Mutating an antibody against a heavy-metal-associated domain

The starting design is an antibody Fv that sits against helices and neighbouring strands of a heavy-metal-associated domain-containing protein from Thermaceae. Every structure and binding effect here is predicted rather than measured.

Target: MIRHEEPFGYLAQDHKPLDLKVLWASSTARLAVRGIGCVNCEARVHNALLALDGVSLVKVFRWEKIALVAFDSARLTPDRLVAAVHSAVNEPSRCYQAEVTEVRPARETLKIVGGEVQWCWPNSTPQESQEVWS

Starting design: VH: EVQLVQSGAELKKPGESLKISCKASGYSLTDDSIVWVRQMPGEGLEWMGSISLRYGDARYSLSFEGRVTFSVDKSTTTAYLQWSSLKVSDSAIYYCARDPYSGTLELYLGPWGQGTLVTVSS VL: DIVMTQSPSSLSASVGDRVTITCRASQSIYEFLNWYQQKPGKAPKVLIYAADSLKSGIPSRFSGSGSGSHFTLTISSLQPEDFATYYCQEFLTPPPLTFGQGTKVEIK

Predicted starting complex, target first:
Amino acid sequence: MIRHEEPFGYLAQDHKPLDLKVLWASSTARLAVRGIGCVNCEARVHNALLALDGVSLVKVFRWEKIALVAFDSARLTPDRLVAAVHSAVNEPSRCYQAEVTEVRPARETLKIVGGEVQWCWPNSTPQESQEVWS
Amino acid sequence: EVQLVQSGAELKKPGESLKISCKASGYSLTDDSIVWVRQMPGEGLEWMGSISLRYGDARYSLSFEGRVTFSVDKSTTTAYLQWSSLKVSDSAIYYCARDPYSGTLELYLGPWGQGTLVTVSS
Amino acid sequence: DIVMTQSPSSLSASVGDRVTITCRASQSIYEFLNWYQQKPGKAPKVLIYAADSLKSGIPSRFSGSGSGSHFTLTISSLQPEDFATYYCQEFLTPPPLTFGQGTKVEIK
């Protein structure tokens, strides 16, 4: 029997519990992101965005260079999301960049399928290949 | 206070085109959508679809896709509902309503326009 | 698409009666259900949102309850101005936003 150890150095993505009432009242932002060249970069950007007080859901699509963020617009502006991406770097020579391209109500960009919240951005929901390390 | 004011009643013949309007007043452009609802004589409320005031993209119910066109004029905050070729079965009252994004839990359609009566008869 | 079914489709009642209208969804819509009142020749107006939240300015004789797929609107003591048609509406996802077929409340 062969057991696979988790690869050394991979960063896990954080989670927050979801409250559907809060989520359905949220704004959602689509960010164009640059400089996310690896799985750990994806996780750093994800975690930096999710750590913001008032952000409830994040998905980073590394290949499409997009981040999707659900946030409370009464507590945060889209500029705070951009700043979080910029500050997610782990070394001085690396530069993540972000630009907000759209802001829409969560009810236009999210749906529930089989009890799970899924992104359904109008006209361009990104698809991501799942990468598994063992 | 936000108000939605619709264009006046229309009397048309089958095959004619028609464009009716829904003007928002007292209203800043936001993430809100304008929803169109049909009510046929003696019938219930029927969701036709919605259009984003900010982005101008529309979403239609299957019953209305290809039958109508939504559009928006962002400079006047006016939504439009348009037919290229009316049928007698299009005779109804048409409402517009705000579908607000608010940042609160008050998620419901409103305010509503006063309705536009469209009568199509040969 | 979510199908919303109201019952009854019509009812007759007297002033002062307690009236209950039910609404069923074909799948769970959690608490995302609204109730509207429509009088002849007028646009609908919201009474209740999020299943049980009374809209500001609506009389306290109106109340809503339920979650998941089964909801009720109650008028505790019917008034003359309450004779109207009532609609439920799911508000879970933008498309399609589905209305129930309506319940007409008439004078007995």

Numbering runs sequentially along each chain, without a standard antibody scheme. The light chain covers the target's helical Leu20, Lys21 and Trp24. The heavy chain meets the strand from Glu102 to Pro105 and the helical Arg107 and Glu108. Each candidate is compared with the baseline, the best design so far.

Problem. Is predicted binding lower or higher after mutating light-chain leucine 92 to tyrosine?

Solution. Lower. In CDR-L3, the leucine rests against the target's Trp24, whereas the tyrosine lies against Ile112 instead. The new contact seems a poor trade for covering the tryptophan ring. The baseline stays.

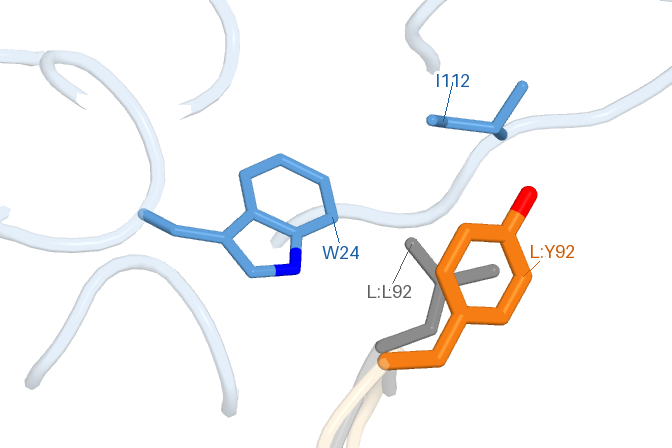
Light-chain leucine 92 to tyrosine near Trp24 and Ile112, with the old side chain gray, the new one orange and target residues blue. Only one of the repeated predictions is pictured each time, with dashes for its possible hydrogen bonds; a bond that most other predictions lack is treated as absent in the text.

Problem. Would the binder be expected to bind better or worse after mutating heavy-chain aspartate 31 to lysine?

Solution. Neither; it should be similar. The CDR-H1 aspartate only grazes the target's Pro105, and the lysine finds no lasting partner, which may be why reversing the charge matters little. Heavy-chain Ser102 gains hydrogen bonds to the target backbone at Ser26 and Ser27, without net benefit. The baseline stays.

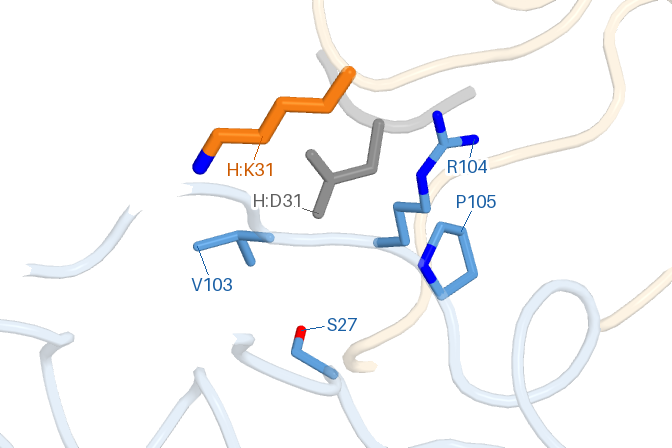
Heavy-chain aspartate 31 to lysine, with target Ser27, Arg104 and Pro105.

Problem. Describe the change in predicted affinity from mutating light-chain phenylalanine 32 to serine.

Solution. Predicted affinity falls sharply. The CDR-L1 ring lies across the target's Leu20, Lys21 and Trp24, and with serine the complex can no longer be placed reliably. A small polar group probably cannot cover this largely nonpolar patch. Phenylalanine is kept.

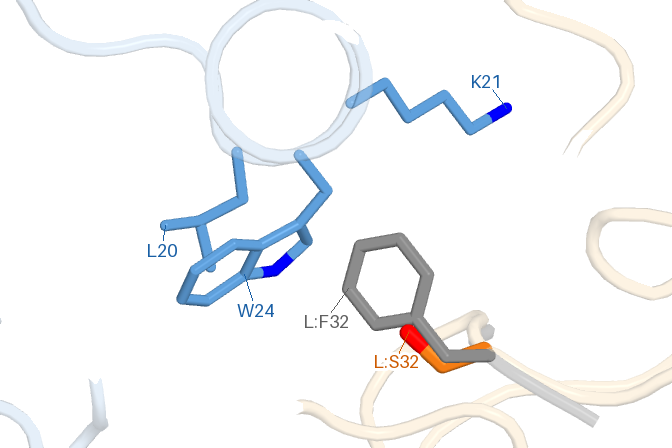
Light-chain phenylalanine 32 to serine, with target Leu20, Lys21 and Trp24.

Problem. Is predicted binding lower or higher after mutating heavy-chain aspartates 31 and 99 to tryptophan and threonine 104 to isoleucine?

Solution. Much lower, and no dependable structure emerges. Heavy-chain Asp31 and Thr104 only brush the target, but Asp99 in CDR-H3 forms a salt bridge with its Arg107. Replacing that charge with bulk is a plausible cause, though it is not tested alone. The baseline stays.

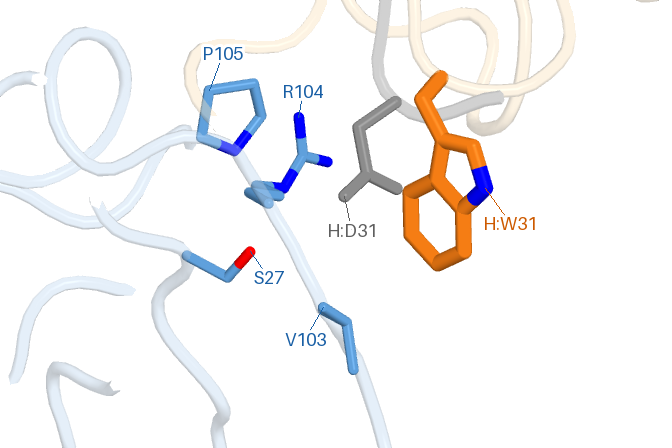
Heavy-chain aspartate 31 to tryptophan, with target Ser27, Val103 and Pro105.

Problem. Would the binder be expected to bind better or worse after mutating heavy-chain tyrosine 55 to serine?

Solution. Neither; about the same. The CDR-H2 tyrosine lies against the target's Glu102 and Arg104 and hydrogen-bonds to the Val103 backbone, while serine keeps none of this. Heavy-chain Ser33 and Pro100 also lose hydrogen bonds, but heavy-chain Tyr101 settles against the target's Arg107 and Glu108, perhaps compensating. The baseline stays.

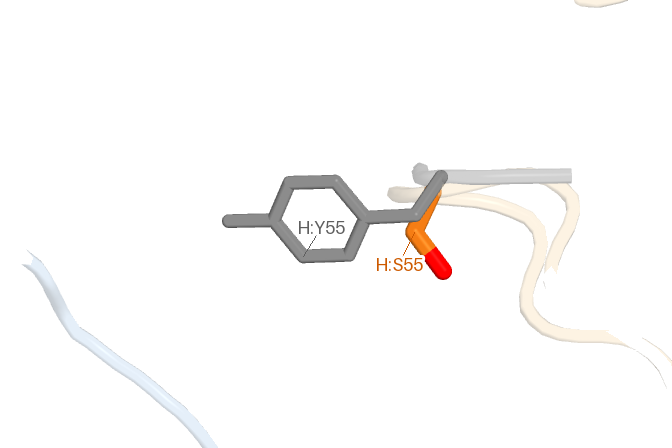
Heavy-chain tyrosine 55 to serine, with the old binder laid onto the new pose and no target residue near enough to draw.

Problem. Describe the change in predicted affinity from mutating heavy-chain aspartate 57 to tryptophan.

Solution. Predicted affinity falls. A salt bridge from CDR-H2 to the target's Arg104 gives way to broad contact with Glu102 through Arg104, Thr125 and Pro126. The binder shifts, and heavy-chain Ser33 and Tyr55 lose their hydrogen bonds, although heavy-chain Arg59 pairs with the target's Glu108. Extra surface apparently cannot repay the lost polar contacts. Aspartate is kept.

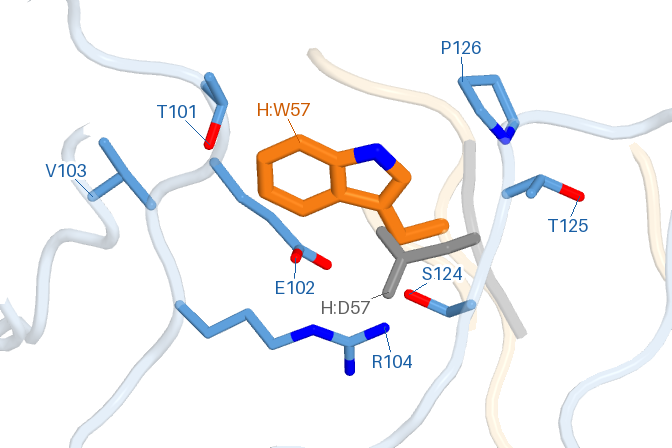
Heavy-chain aspartate 57 to tryptophan near target Val103, Arg104 and Pro126, with the old binder laid onto the new pose.

Problem. Is predicted binding lower or higher after mutating heavy-chain tyrosine 55 to asparagine, light-chain leucine 92 to phenylalanine and light-chain proline 94 to tyrosine?

Solution. Lower. The phenylalanine holds the target's Trp24 and reaches Ile112, and the new tyrosine lies against Arg107 and Glu108. However, the asparagine leaves the target strand, and heavy-chain Ser33 loses its hydrogen bond to Glu108. No single mutation can be blamed, and the baseline stays.

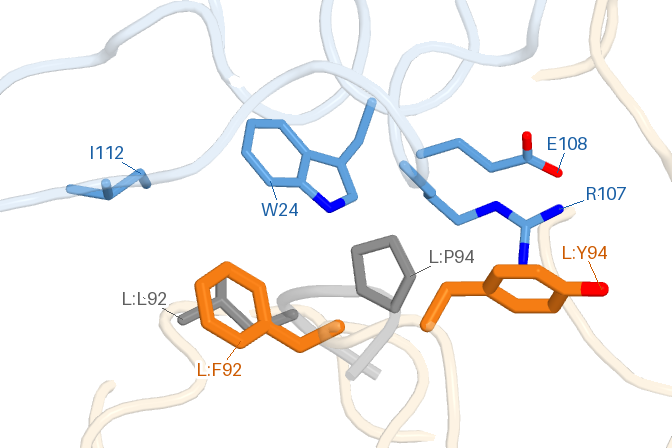
Light-chain proline 94 to tyrosine and leucine 92 to phenylalanine, with target Trp24, Arg107, Glu108 and Ile112.

Problem. Would the binder be expected to bind better or worse after mutating heavy-chain tyrosine 55 to glutamate, heavy-chain leucine 107 to isoleucine and light-chain leucine 92 to isoleucine?

Solution. Worse. The glutamate finds no stable partner. Light-chain Ile92 keeps the target's Trp24, but heavy-chain Ile107 trades it for Ala25. Heavy-chain Pro100 and light-chain Phe91 also let go of the target's Arg107, and heavy-chain Ser33 of Glu108. The cost may be spread across these losses. The baseline stays.

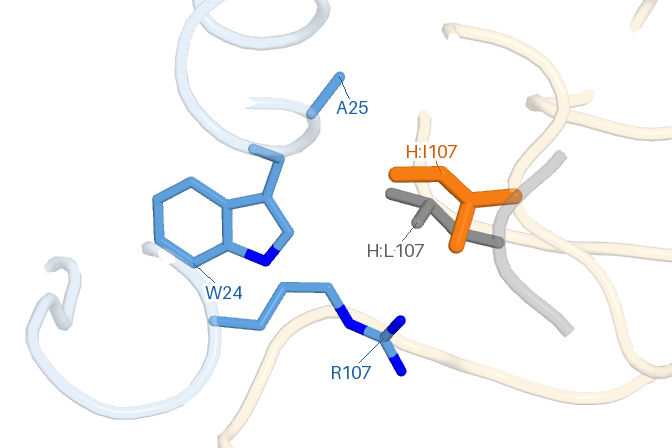
Heavy-chain leucine 107 to isoleucine, with target Trp24, Ala25 and Arg107.

Problem. Describe the change in predicted affinity from mutating heavy-chain aspartate 31 to glycine, heavy-chain proline 100 to lysine and light-chain leucine 97 to glutamate.

Solution. Predicted affinity rises. In CDR-L3, the glutamate forms a salt bridge with the target's Arg107, where leucine had no regular contact. Neither the glycine nor the lysine engages the target consistently, and the proline's backbone hydrogen bond to Arg107 disappears. The new charge pair is a likely contributor, but it is not isolated. All three mutations enter the baseline.

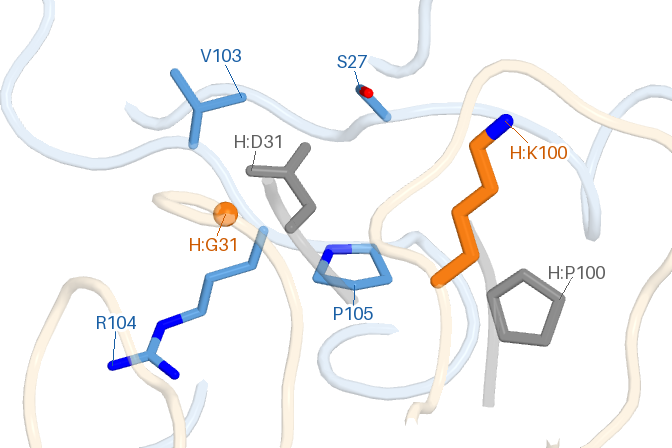
Heavy-chain aspartate 31 to glycine and proline 100 to lysine, with target Ser27, Arg104 and Pro105.

Problem. Is predicted binding lower or higher after mutating heavy-chain arginine 54 to histidine, heavy-chain tyrosine 55 to serine and light-chain phenylalanine 32 to leucine?

Solution. Much lower, with no trustworthy placement. The arginine only skims the target's Val103, and the serine was tolerated earlier. Suspicion therefore falls on losing the ring over the target's Leu20 and Trp24, which even nonpolar leucine may not replace. The baseline stays.

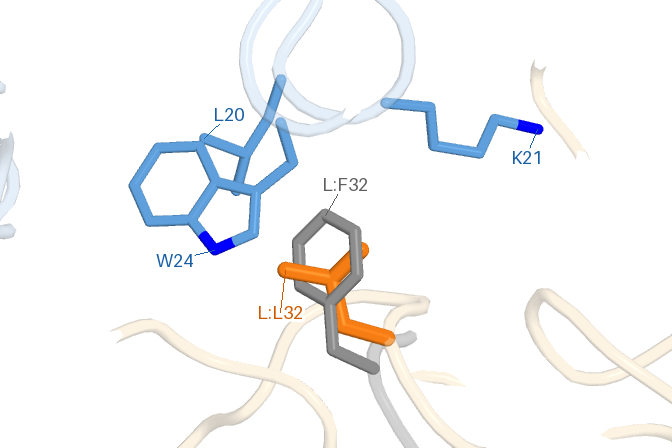
Light-chain phenylalanine 32 to leucine, with target Leu20, Lys21 and Trp24.

Problem. Would the binder be expected to bind better or worse after mutating heavy-chain tyrosine 101 to glycine?

Solution. Better. The tyrosine rests on the target's Pro105, while glycine only brushes Trp24, Pro105 and Arg107. These contacts do not explain the gain, though less bulk and more flexibility may let CDR-H3 fit more comfortably. The glycine joins the baseline.

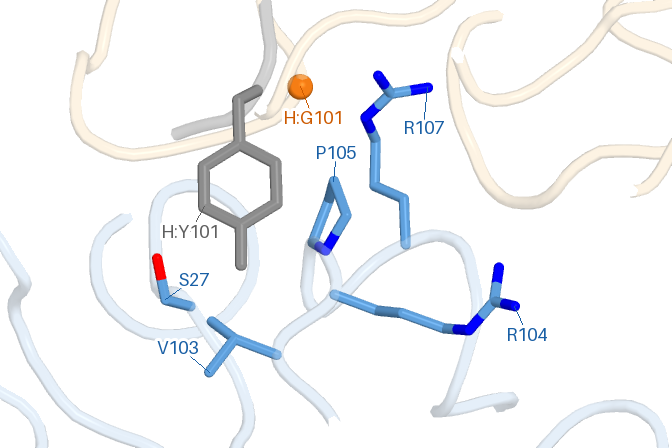
Heavy-chain tyrosine 101 to glycine, with target Ser27, Pro105 and Arg107.

Problem. Describe the change in predicted affinity from mutating heavy-chain serine 33 to asparagine, arginine 54 to serine and aspartate 57 to serine.

Solution. Predicted affinity falls steeply. Heavy-chain Asn33 preserves the hydrogen bond to the target's Glu108, and Ser54 gives up only a glancing contact. The salt bridge to the target's Arg104 becomes a neutral hydrogen bond, and heavy-chain Tyr55 slips off that arginine. This suggests that Arg104 prefers an acid, although the mutations are not separated. The baseline stays.

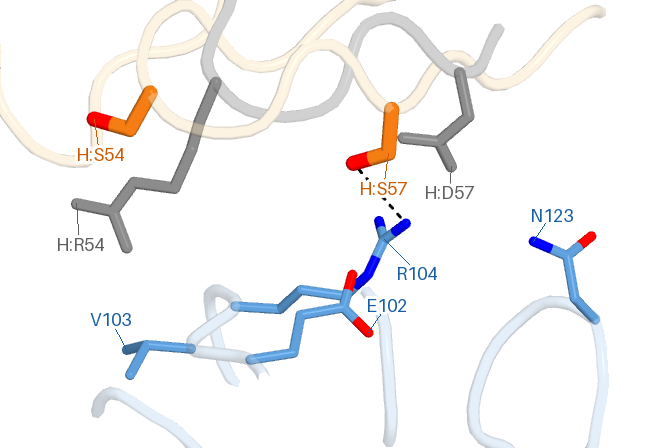
Heavy-chain aspartate 57 and arginine 54 to serine, with target Glu102, Val103 and Arg104.

Problem. Is predicted binding lower or higher after mutating heavy-chain glycine 31 to phenylalanine, glycine 103 to glutamate and leucine 105 to proline?

Solution. Lower. The phenylalanine gains contact with the target's Val103, and the proline, like the leucine, hardly engages. The glutamate hydrogen-bonds to the target's Ser73 but forfeits the glycine's backbone bond with Ala25, while heavy-chain Ser102 leaves the target's Pro105. Together the changes may disturb the close fit of CDR-H3. The baseline stays.

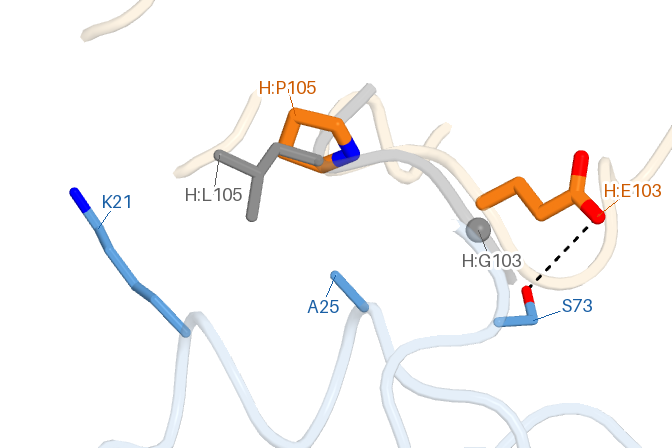
Heavy-chain glycine 103 to glutamate and leucine 105 to proline, with target Lys21, Ala25 and Ser73.

Problem. Would the binder be expected to bind better or worse after mutating heavy-chain tyrosine 55 and leucine 107 to glutamine and light-chain phenylalanine 91 to tryptophan?

Solution. Worse. Heavy-chain Gln55 keeps only the hydrogen bond to the target's Val103, and heavy-chain Gln107 abandons Trp24 for Ala25 and a hydrogen bond to Arg107. The tryptophan still covers that arginine. Lost nonpolar contact may contribute, as may repulsion from heavy-chain Arg59, now close to the target's Arg104. The baseline stays.

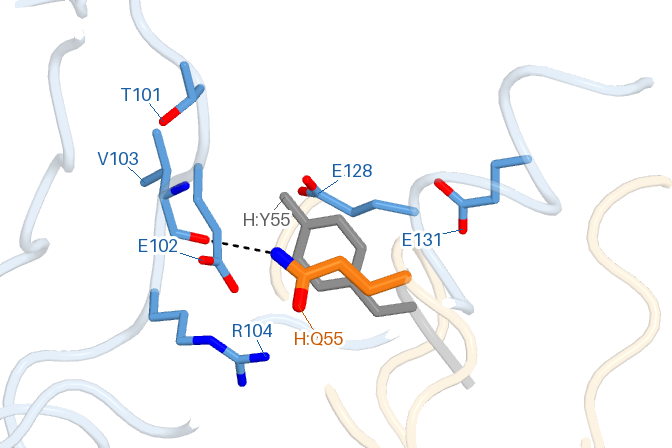
Heavy-chain tyrosine 55 to glutamine, with target Glu102, Val103 and Arg104.

Problem. Describe the change in predicted affinity from mutating light-chain phenylalanine 91 to alanine.

Solution. Predicted affinity falls. The CDR-L3 ring lies against the target's Arg107, which alanine scarcely reaches. Heavy-chain Leu107 picks up contact with the arginine, but apparently cannot substitute for an aromatic face, a good partner for this flat cation. Phenylalanine is kept.

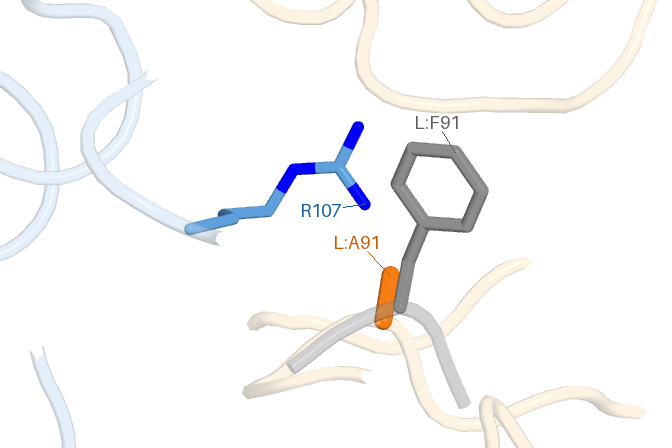
Light-chain phenylalanine 91 to alanine, with target Arg107.

Problem. Is predicted binding lower or higher after mutating heavy-chain arginine 59 to tyrosine, glycine 101 to tyrosine and leucine 107 to tryptophan?

Solution. Much lower, and the binding arrangement becomes uncertain. The arginine only grazes the target's Glu108, but the other mutations undo the favorable glycine and enlarge the side chain against the target's Trp24. Crowding is plausible, though unproven. The baseline stays.

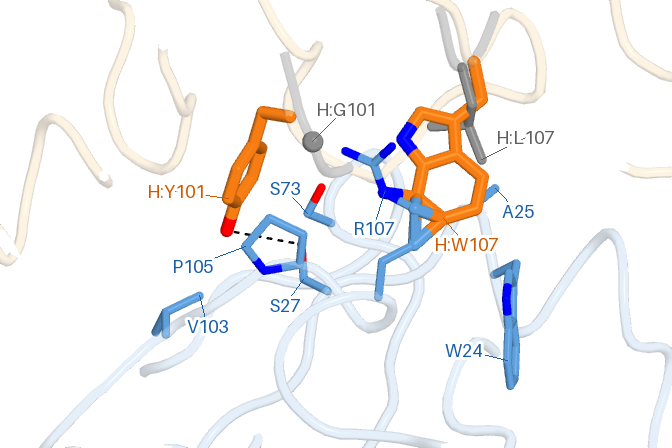
Heavy-chain glycine 101 to tyrosine and leucine 107 to tryptophan, with target Trp24, Ala25, Pro105 and Arg107.

The best design carries heavy-chain Gly31, Lys100 and Gly101 and light-chain Glu97. It is predicted to bind far better than the start, with a confidently modelled interface.

Final design: VH: EVQLVQSGAELKKPGESLKISCKASGYSLTGDSIVWVRQMPGEGLEWMGSISLRYGDARYSLSFEGRVTFSVDKSTTTAYLQWSSLKVSDSAIYYCARDKGSGTLELYLGPWGQGTLVTVSS VL: DIVMTQSPSSLSASVGDRVTITCRASQSIYEFLNWYQQKPGKAPKVLIYAADSLKSGIPSRFSGSGSGSHFTLTISSLQPEDFATYYCQEFLTPPPETFGQGTKVEIK

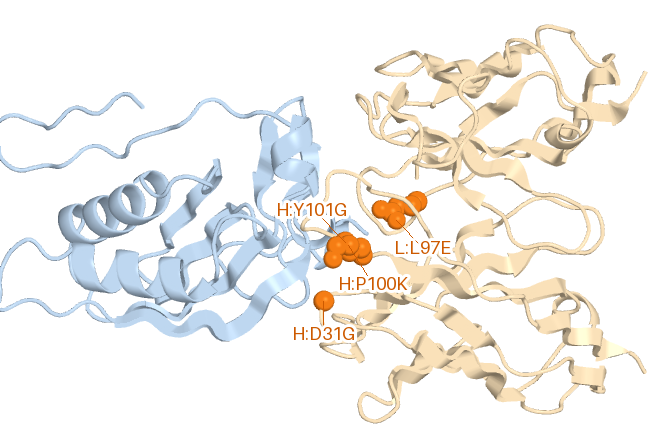
The final complex, with the target pale blue, the binder pale orange and side chains that differ from the start as orange spheres.

Against this target, the predictions favor nonpolar cover for Leu20 and Trp24, above all from light-chain Phe32, supported by light-chain Leu92 and heavy-chain Leu107. The target's Arg107 suits the ring of light-chain Phe91 together with acids, heavy-chain Asp99 and light-chain Glu97. Its Arg104 suits heavy-chain Asp57, while the nearby heavy-chain Tyr55 appears more dispensable.

The predictions also favor a compact CDR-H3, with glycine at heavy-chain 101 and probably 103. They weigh against shrinking the light-chain rings at 32 and 91, uncovering the target's Trp24, and trading salt bridges for bulk.